Q: The target is an HPt domain-containing protein from Actinomycetes, possibly just one domain of it: MTEQPVHDAVAALWERFRPLVSSRIETLERFAEGDPRLGAGEAARAAHNLAGALGSYGRHDGSRTARRIEQALRADTPLPEAWLRNEVARLRAEVQ

The starting binder is a nanobody: QVQLQESGGGLVQAGGSLRLSCAASGNVSNILLMGWYRQAPGKEREFVASIFDDGGIYYADSVKGRFTISRDNAKNTVYLQMNSLKPEDTAVYYCAVIRLIPGDDFGINSYWGQGTQVTVSS

Modelled complex:
Amino acid sequence: MTEQPVHDAVAALWERFRPLVSSRIETLERFAEGDPRLGAGEAARAAHNLAGALGSYGRHDGSRTARRIEQALRADTPLPEAWLRNEVARLRAEVQ
Amino acid sequence: QVQLQESGGGLVQAGGSLRLSCAASGNVSNILLMGWYRQAPGKEREFVASIFDDGGIYYADSVKGRFTISRDNAKNTVYLQMNSLKPEDTAVYYCAVIRLIPGDDFGINSYWGQGTQVTVSS
């Protein structure tokens, strides 16, 4: 089995769904900036969906970063705001 | 599955120093952060200082320059050196750990110590 047709299909799938991934990262960015309309639960769900989707699209660094964000947000522990902002910025960079 | 043992609290005059310790035992793999939090009477628990798995160190603005967090990885122990203490630092100080849980396990991933009282008199 050659890997080239599999890589091509994954790349095509990624390009089709890139706008949705970007939209979910925007949700995390707004939460990290303190948008009062967003709760930690909503942000954690966005991170969860990103971790799964990015893994499926072969974006493994982004998937790991999204899972770190998700698990931090689901913990019953206040987080340093600067860390969260930095981690979301890292996620954005890893998906582009 | 993580047990936290805190020590080092007490009564001190303003301007003084205290050093807190927190030893983690049990399942100490895949720790995302170890940190210190505090809760003064009538207030919500607030972040004080943390060390993340990538080596990042973060402080609340109110303690920057006065408090230093450090970690002994061999002992899974985190320390908080508190200098130039002020009455507004009076609180119960809690150690916390967040673990990254493998797979789809959705169990408890944050752990707290029992707290240690720090009282800073005028």

How does it sit?

A: Every structure and effect described here is computed, not measured, and numbering is sequential along each chain, not by an antibody scheme. The nanobody covers two target helices and the loop joining them. Its CDR3 runs along the helix carrying Arg67, Arg68, Gln71 and Ala75. Its framework residues Tyr37, Phe47 and Trp112 meet the target loop at Thr77, Pro78 and Pro80, while its CDR2 reaches Trp83 on the next helix.

Q: Is the F52M variant predicted to be a weaker or stronger partner for the target?

A: Much weaker, it appears. In the parent, the best design so far, Phe52 of CDR2 rests against the target's Pro80 and Trp83. With methionine, no reliable binding arrangement emerges. A flat aromatic ring suits proline and tryptophan, and a flexible chain probably cannot supply the same surface.

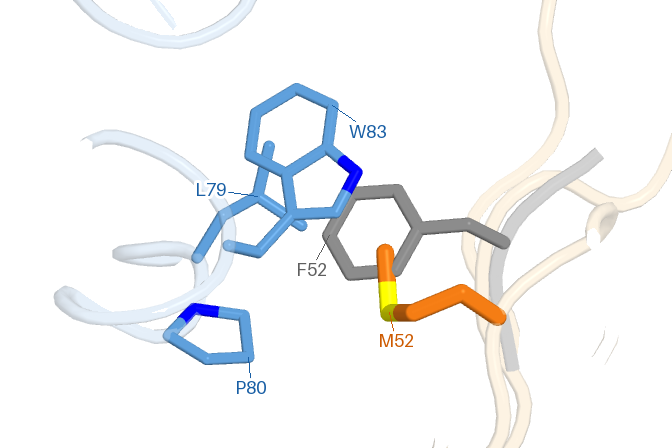
F52M beside the target's Leu79, Pro80 and Trp83, with the old side chain gray, the new one orange and target residues blue. Dashes in these pictures mark polar contacts in a single prediction; only those that persist from model to model count as bonds in the text.

Q: Rate F52Y: helps, hurts, or neutral?

A: It hurts badly in the prediction. Tyrosine keeps the ring that meets the target's Pro80 and Trp83, yet the nanobody's placement becomes uncertain. Being aromatic is apparently not enough: the added hydroxyl may lack room or a hydrogen-bond partner.

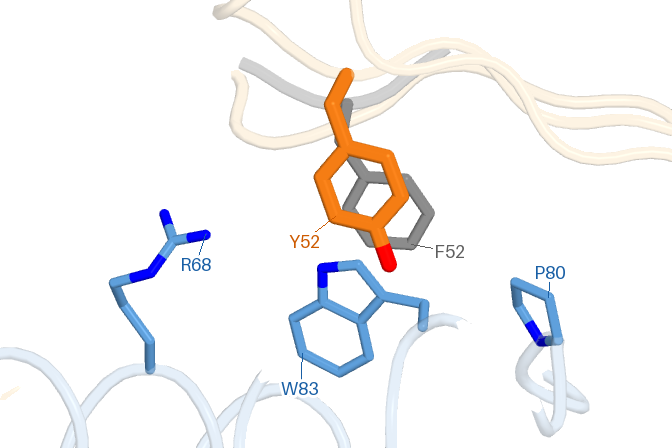
F52Y laid onto the parent's pose, with the target's Arg68, Pro80 and Trp83.

Q: Will the target be bound less tightly after F52V?

A: Yes, far less tightly, by prediction, and again without a dependable pose. Valine is hydrophobic but short and branched, so it likely cannot span the target's Pro80 and Trp83 as phenylalanine does.

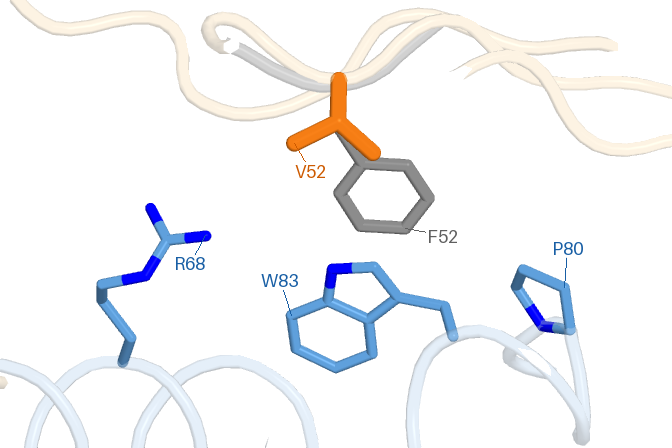
F52V laid onto the parent's pose, near the target's Arg68, Pro80 and Trp83.

Q: How should the S110K variant rank against the parent in predicted binding?

A: Far below it. Ser110 of CDR3 lies against the target's Ala75, and with lysine the complex no longer takes a clear shape. A long, positively charged side chain may be hard to accommodate so close to the end of that helix.

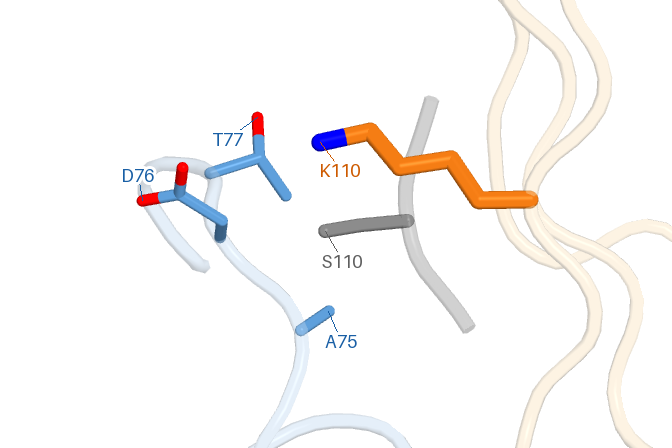
S110K beside the target's Ala75, Asp76 and Thr77.

Q: Would the I101M variant be preferred over the parent for engaging the target?

A: No, neither is predicted to bind better, so the parent stays. Ile101 of CDR3 hydrogen-bonds through its backbone to the target's Arg67 and Gln71, and Met101 keeps only the bond to Arg67. Because these are backbone contacts, the side chain may have some freedom to vary.

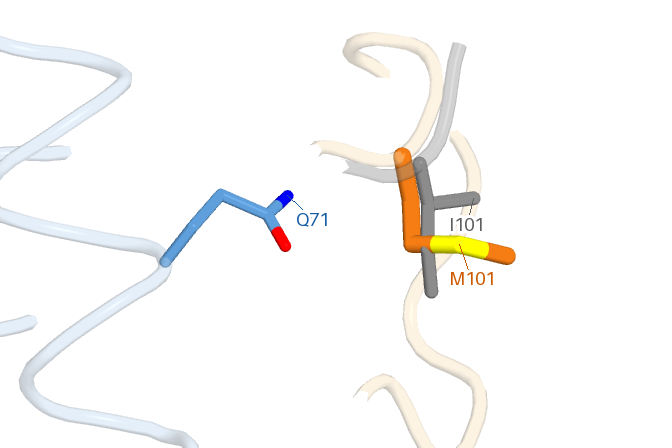
I101M next to the target's Gln71.

Q: Should I expect I98L with I101S to leave binding intact, or change it?

A: Expect a large change for the worse. In the parent's CDR3, Ile98 sits on the target's Ala75 and Thr77, and Ile101 bonds to Arg67 and Gln71. The variant has no trustworthy pose. Leucine's different branching could spoil the fit, or serine could loosen CDR3, but the effects cannot be separated.

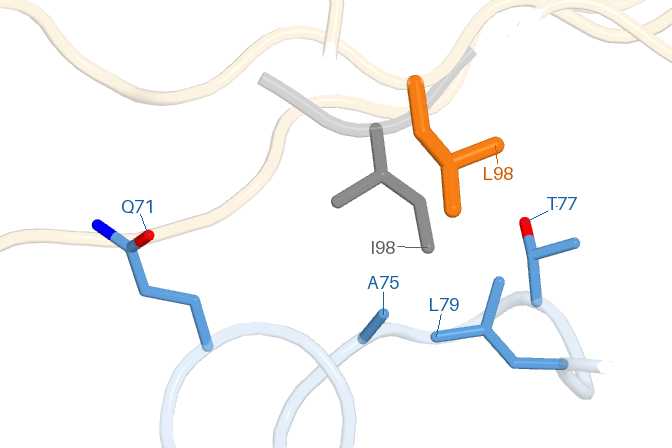
I98L among the target's Gln71, Ala75, Thr77 and Leu79.

Q: Is the variant with I101F and D104G a weaker or stronger partner?

A: Stronger, the prediction suggests, and it becomes the parent. Phe101 keeps the backbone bond to the target's Gln71 but drops the one to Arg67. The binder's Asp104 has no lasting contact, whereas Gly104 grazes Arg67 and Gln71. Elsewhere, the binder's Leu32 gains packing on the target's Trp83, and its Tyr58 gains a hydrogen bond to the target's Asn86. Glycine's flexibility or the larger ring may let the nanobody settle differently, though neither swap can be credited alone.

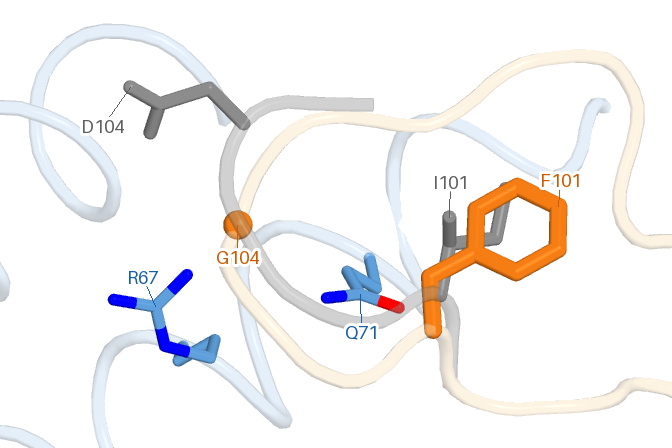
I101F and D104G with the target's Arg67 and Gln71.

Q: Rate F52Y on this new parent: helps, hurts, or neutral?

A: It is predicted to hurt severely here too. Phe52 still lies on the target's Pro80 and Trp83, and tyrosine again leaves the pose unresolved. The same result with a different CDR3 suggests the difficulty is local to the hydroxyl.

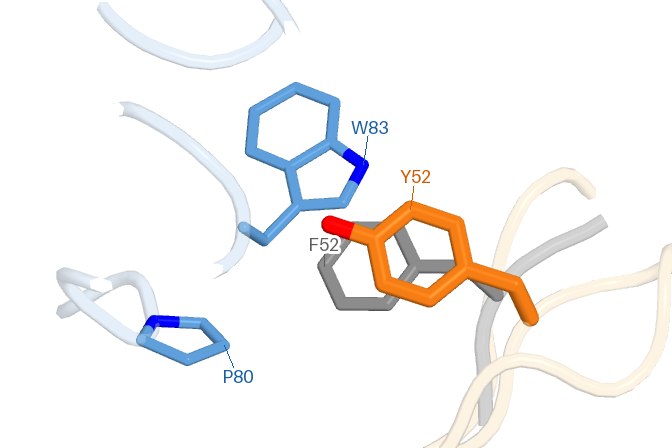
F52Y laid onto the parent's pose, against the target's Pro80 and Trp83.

Q: Will the target be bound less tightly after S50V?

A: No, more tightly in the prediction, and the swap is carried forward. Ser50 of CDR2 only brushes the target's Pro80, while Val50 packs against it. Proline's ring offers a nonpolar surface, so valine plausibly completes the hydrophobic cradle formed by the binder's Phe47, Phe52 and Tyr58.

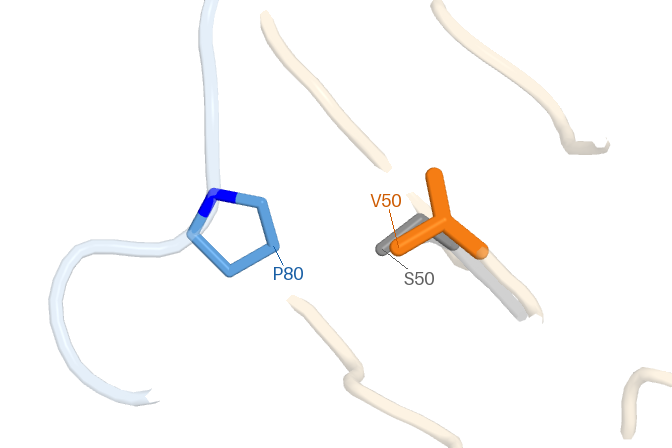
S50V beside the target's Pro80.

Q: Where should F52I with F101N rank against the parent?

A: Far below it in predicted binding. The parent's Phe52 covers the target's Pro80 and Trp83, and its Phe101 bonds through the backbone to Gln71. With both replaced, no convincing pose remains. The other swaps at position 52 make isoleucine a likely cause, but asparagine may contribute too.

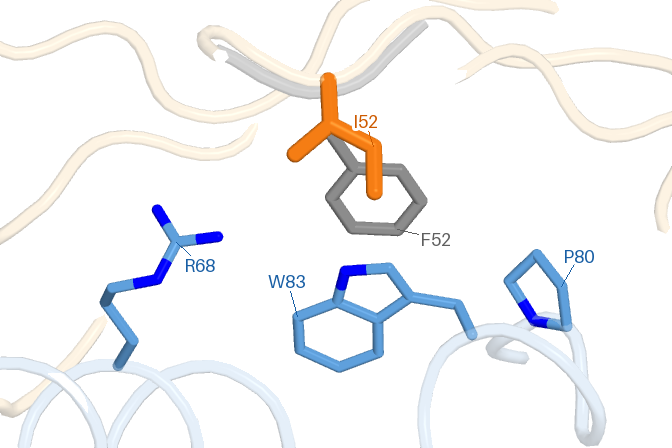
F52I laid onto the parent's pose, with the target's Arg68, Pro80 and Trp83.

Q: Would the I98Q variant be preferred over the parent?

A: No, the parent is predicted to bind far better. Ile98 packs against the target's Ala75 and Thr77. Gln98 keeps Ala75 and adds a hydrogen bond to the backbone of the target's Gln71, but loses Thr77. Its binder neighbors suffer as well: Asn109 loses its own bond to that backbone and its packing on Ala75, and Ser110 loses a bond to the Ala75 backbone. Glutamine seems to compete with Asn109, gaining a bond at the expense of the surrounding network.

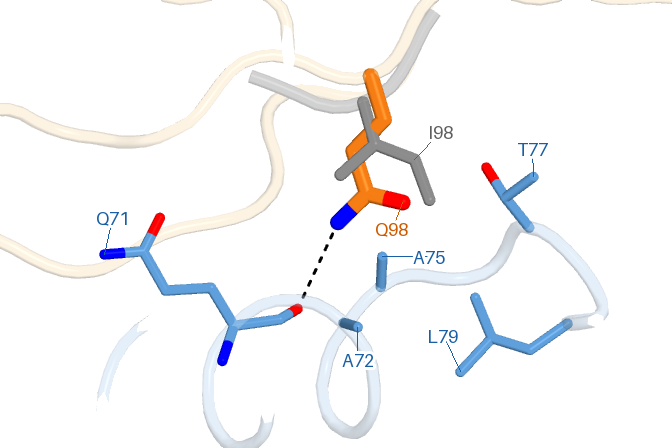
I98Q among the target's Gln71, Ala72, Ala75, Thr77 and Leu79.

Q: Should I expect S110N to leave binding intact, or change it?

A: Expect a change for the better, and this design becomes the parent. Asn110 retains serine's hydrogen bond to the backbone of the target's Ala75, packs against that residue, and adds a hydrogen bond to the target's Thr77. A compact, neutral amide seems to have the reach for this turn without lysine's length and charge.

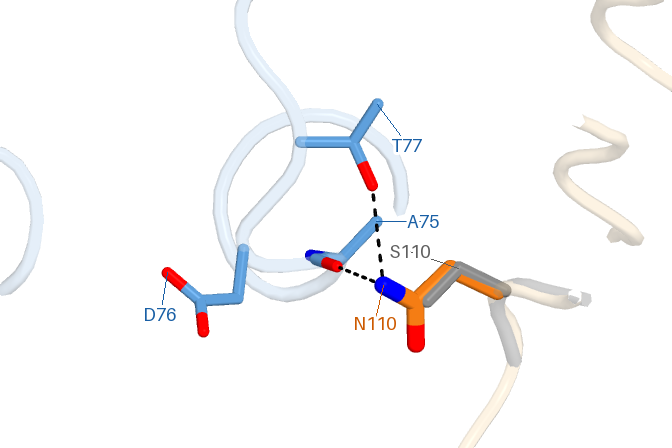
S110N beside the target's Ala75, Asp76 and Thr77.

Q: Is the L100E variant a weaker or stronger partner?

A: Much weaker, by prediction. Leu100 of CDR3 lies across the target's Arg68 and Gln71, while Glu100 makes only glancing contact with those residues and Arg64. An acid might look suited to nearby arginines, but no salt bridge appears. Leucine probably uses the nonpolar stems of the target's long side chains, packing that glutamate gives up.

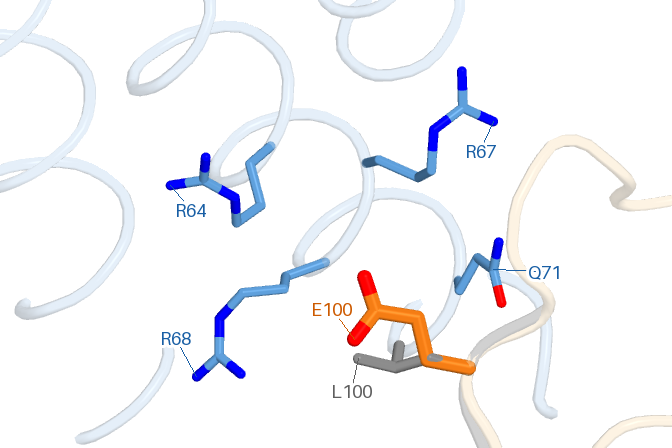
L100E near the target's Arg64, Arg67, Arg68 and Gln71.

Q: Rate S29D with I108V: helps, hurts, or neutral?

A: Neutral in predicted binding, so neither is kept. Position 29 in CDR1 and position 108 in CDR3 have no persistent contact with the target before or after, which likely explains the indifference.

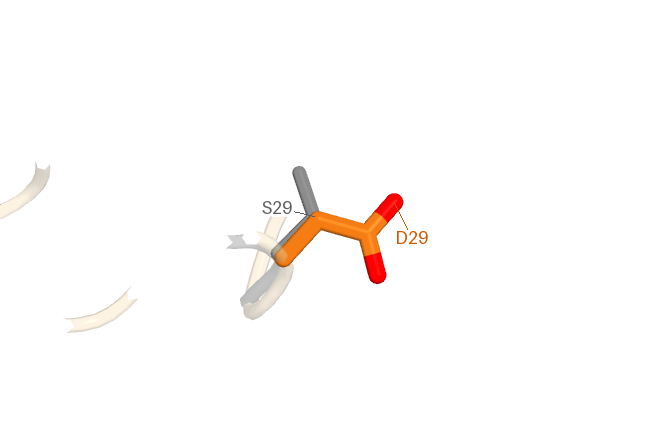
S29D, with no target residue close enough to draw.

Q: Will the target be bound less tightly after L32T?

A: Yes, it is expected to be held far less tightly. In this parent, Leu32 of CDR1 rests on the target's Ala72, and with threonine the binding arrangement becomes doubtful. Alanine's small side chain may leave a hollow that leucine fills and the shorter, more polar threonine cannot.

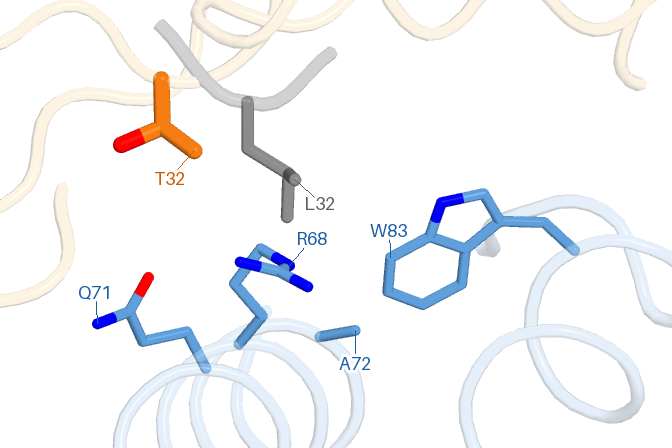
L32T among the target's Arg68, Gln71, Ala72 and Trp83.

Q: How should S29D with R99L rank against the parent?

A: About level in predicted binding, and the parent stays. The binder's Asp29, like serine, has no steady hold on the target. Position 99 in CDR3 just skims the target's Gln71, whether arginine or leucine. The binder's Pro102 gains a backbone hydrogen bond to the target's Arg67, with no evident benefit.

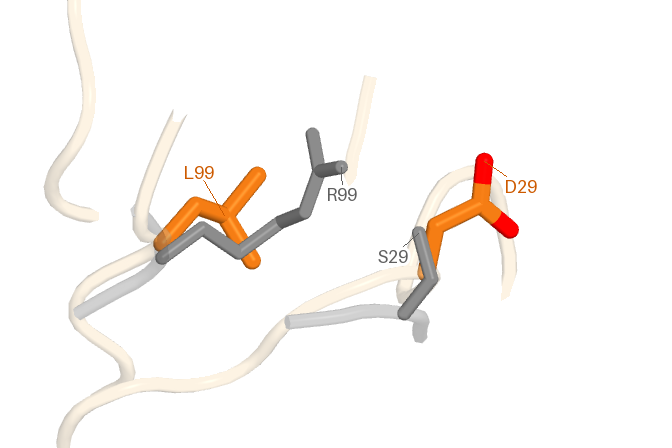
R99L and S29D, with no target residue near enough to draw.

Q: Which design is best overall?

A: The one carrying S50V, I101F, D104G and S110N. It has a confidently modelled interface and is predicted to bind far better than the start: QVQLQESGGGLVQAGGSLRLSCAASGNVSNILLMGWYRQAPGKEREFVAVIFDDGGIYYADSVKGRFTISRDNAKNTVYLQMNSLKPEDTAVYYCAVIRLFPGGDFGINNYWGQGTQVTVSS

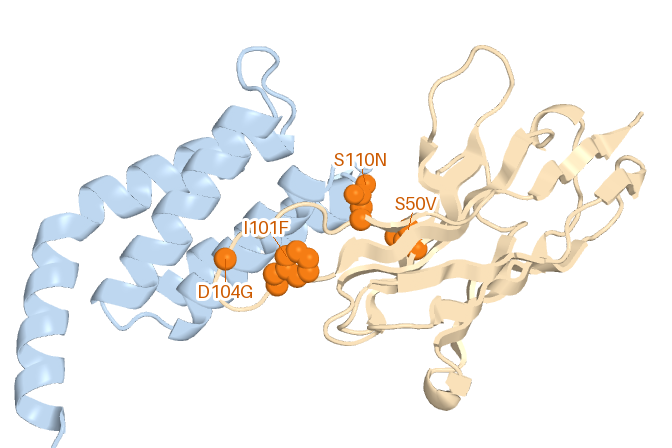
The whole final complex, with the target pale blue, the binder pale orange and side chains that differ from the start as orange spheres.

Q: What does this target want from a binder?

A: The predictions favor close nonpolar packing around the target's Pro80 and Trp83. On the binder, that means phenylalanine at 52 and valine at 50, flanked by Phe47 and Tyr58. Along the target helix from Arg68 to Ala75, they favor hydrophobic side chains with enough reach: the binder's Leu32, Ile98 and Leu100.

At the end of that helix they favor compact amides, with the binder's Asn109 and Asn110 bonding to target backbone and Asn110 also reaching Thr77. Phe101 and Gly104 in CDR3 are favored as a pair. The final model also has salt bridges from the binder's Asp53 to the target's Arg68 and from its Asp54 to Arg90, although Asp54 lies near the like-charged Glu87 of the target. Neither aspartate is probed by a swap.

The predictions argue against replacing the binder's Phe52, even with tyrosine, against polar or charged substitutes at 32, 98 and 100, and against lysine at 110. The swaps tried at the peripheral positions 29, 99 and 108 make little difference. An extra hydrogen bond appears most useful when the packing and bonds around it survive.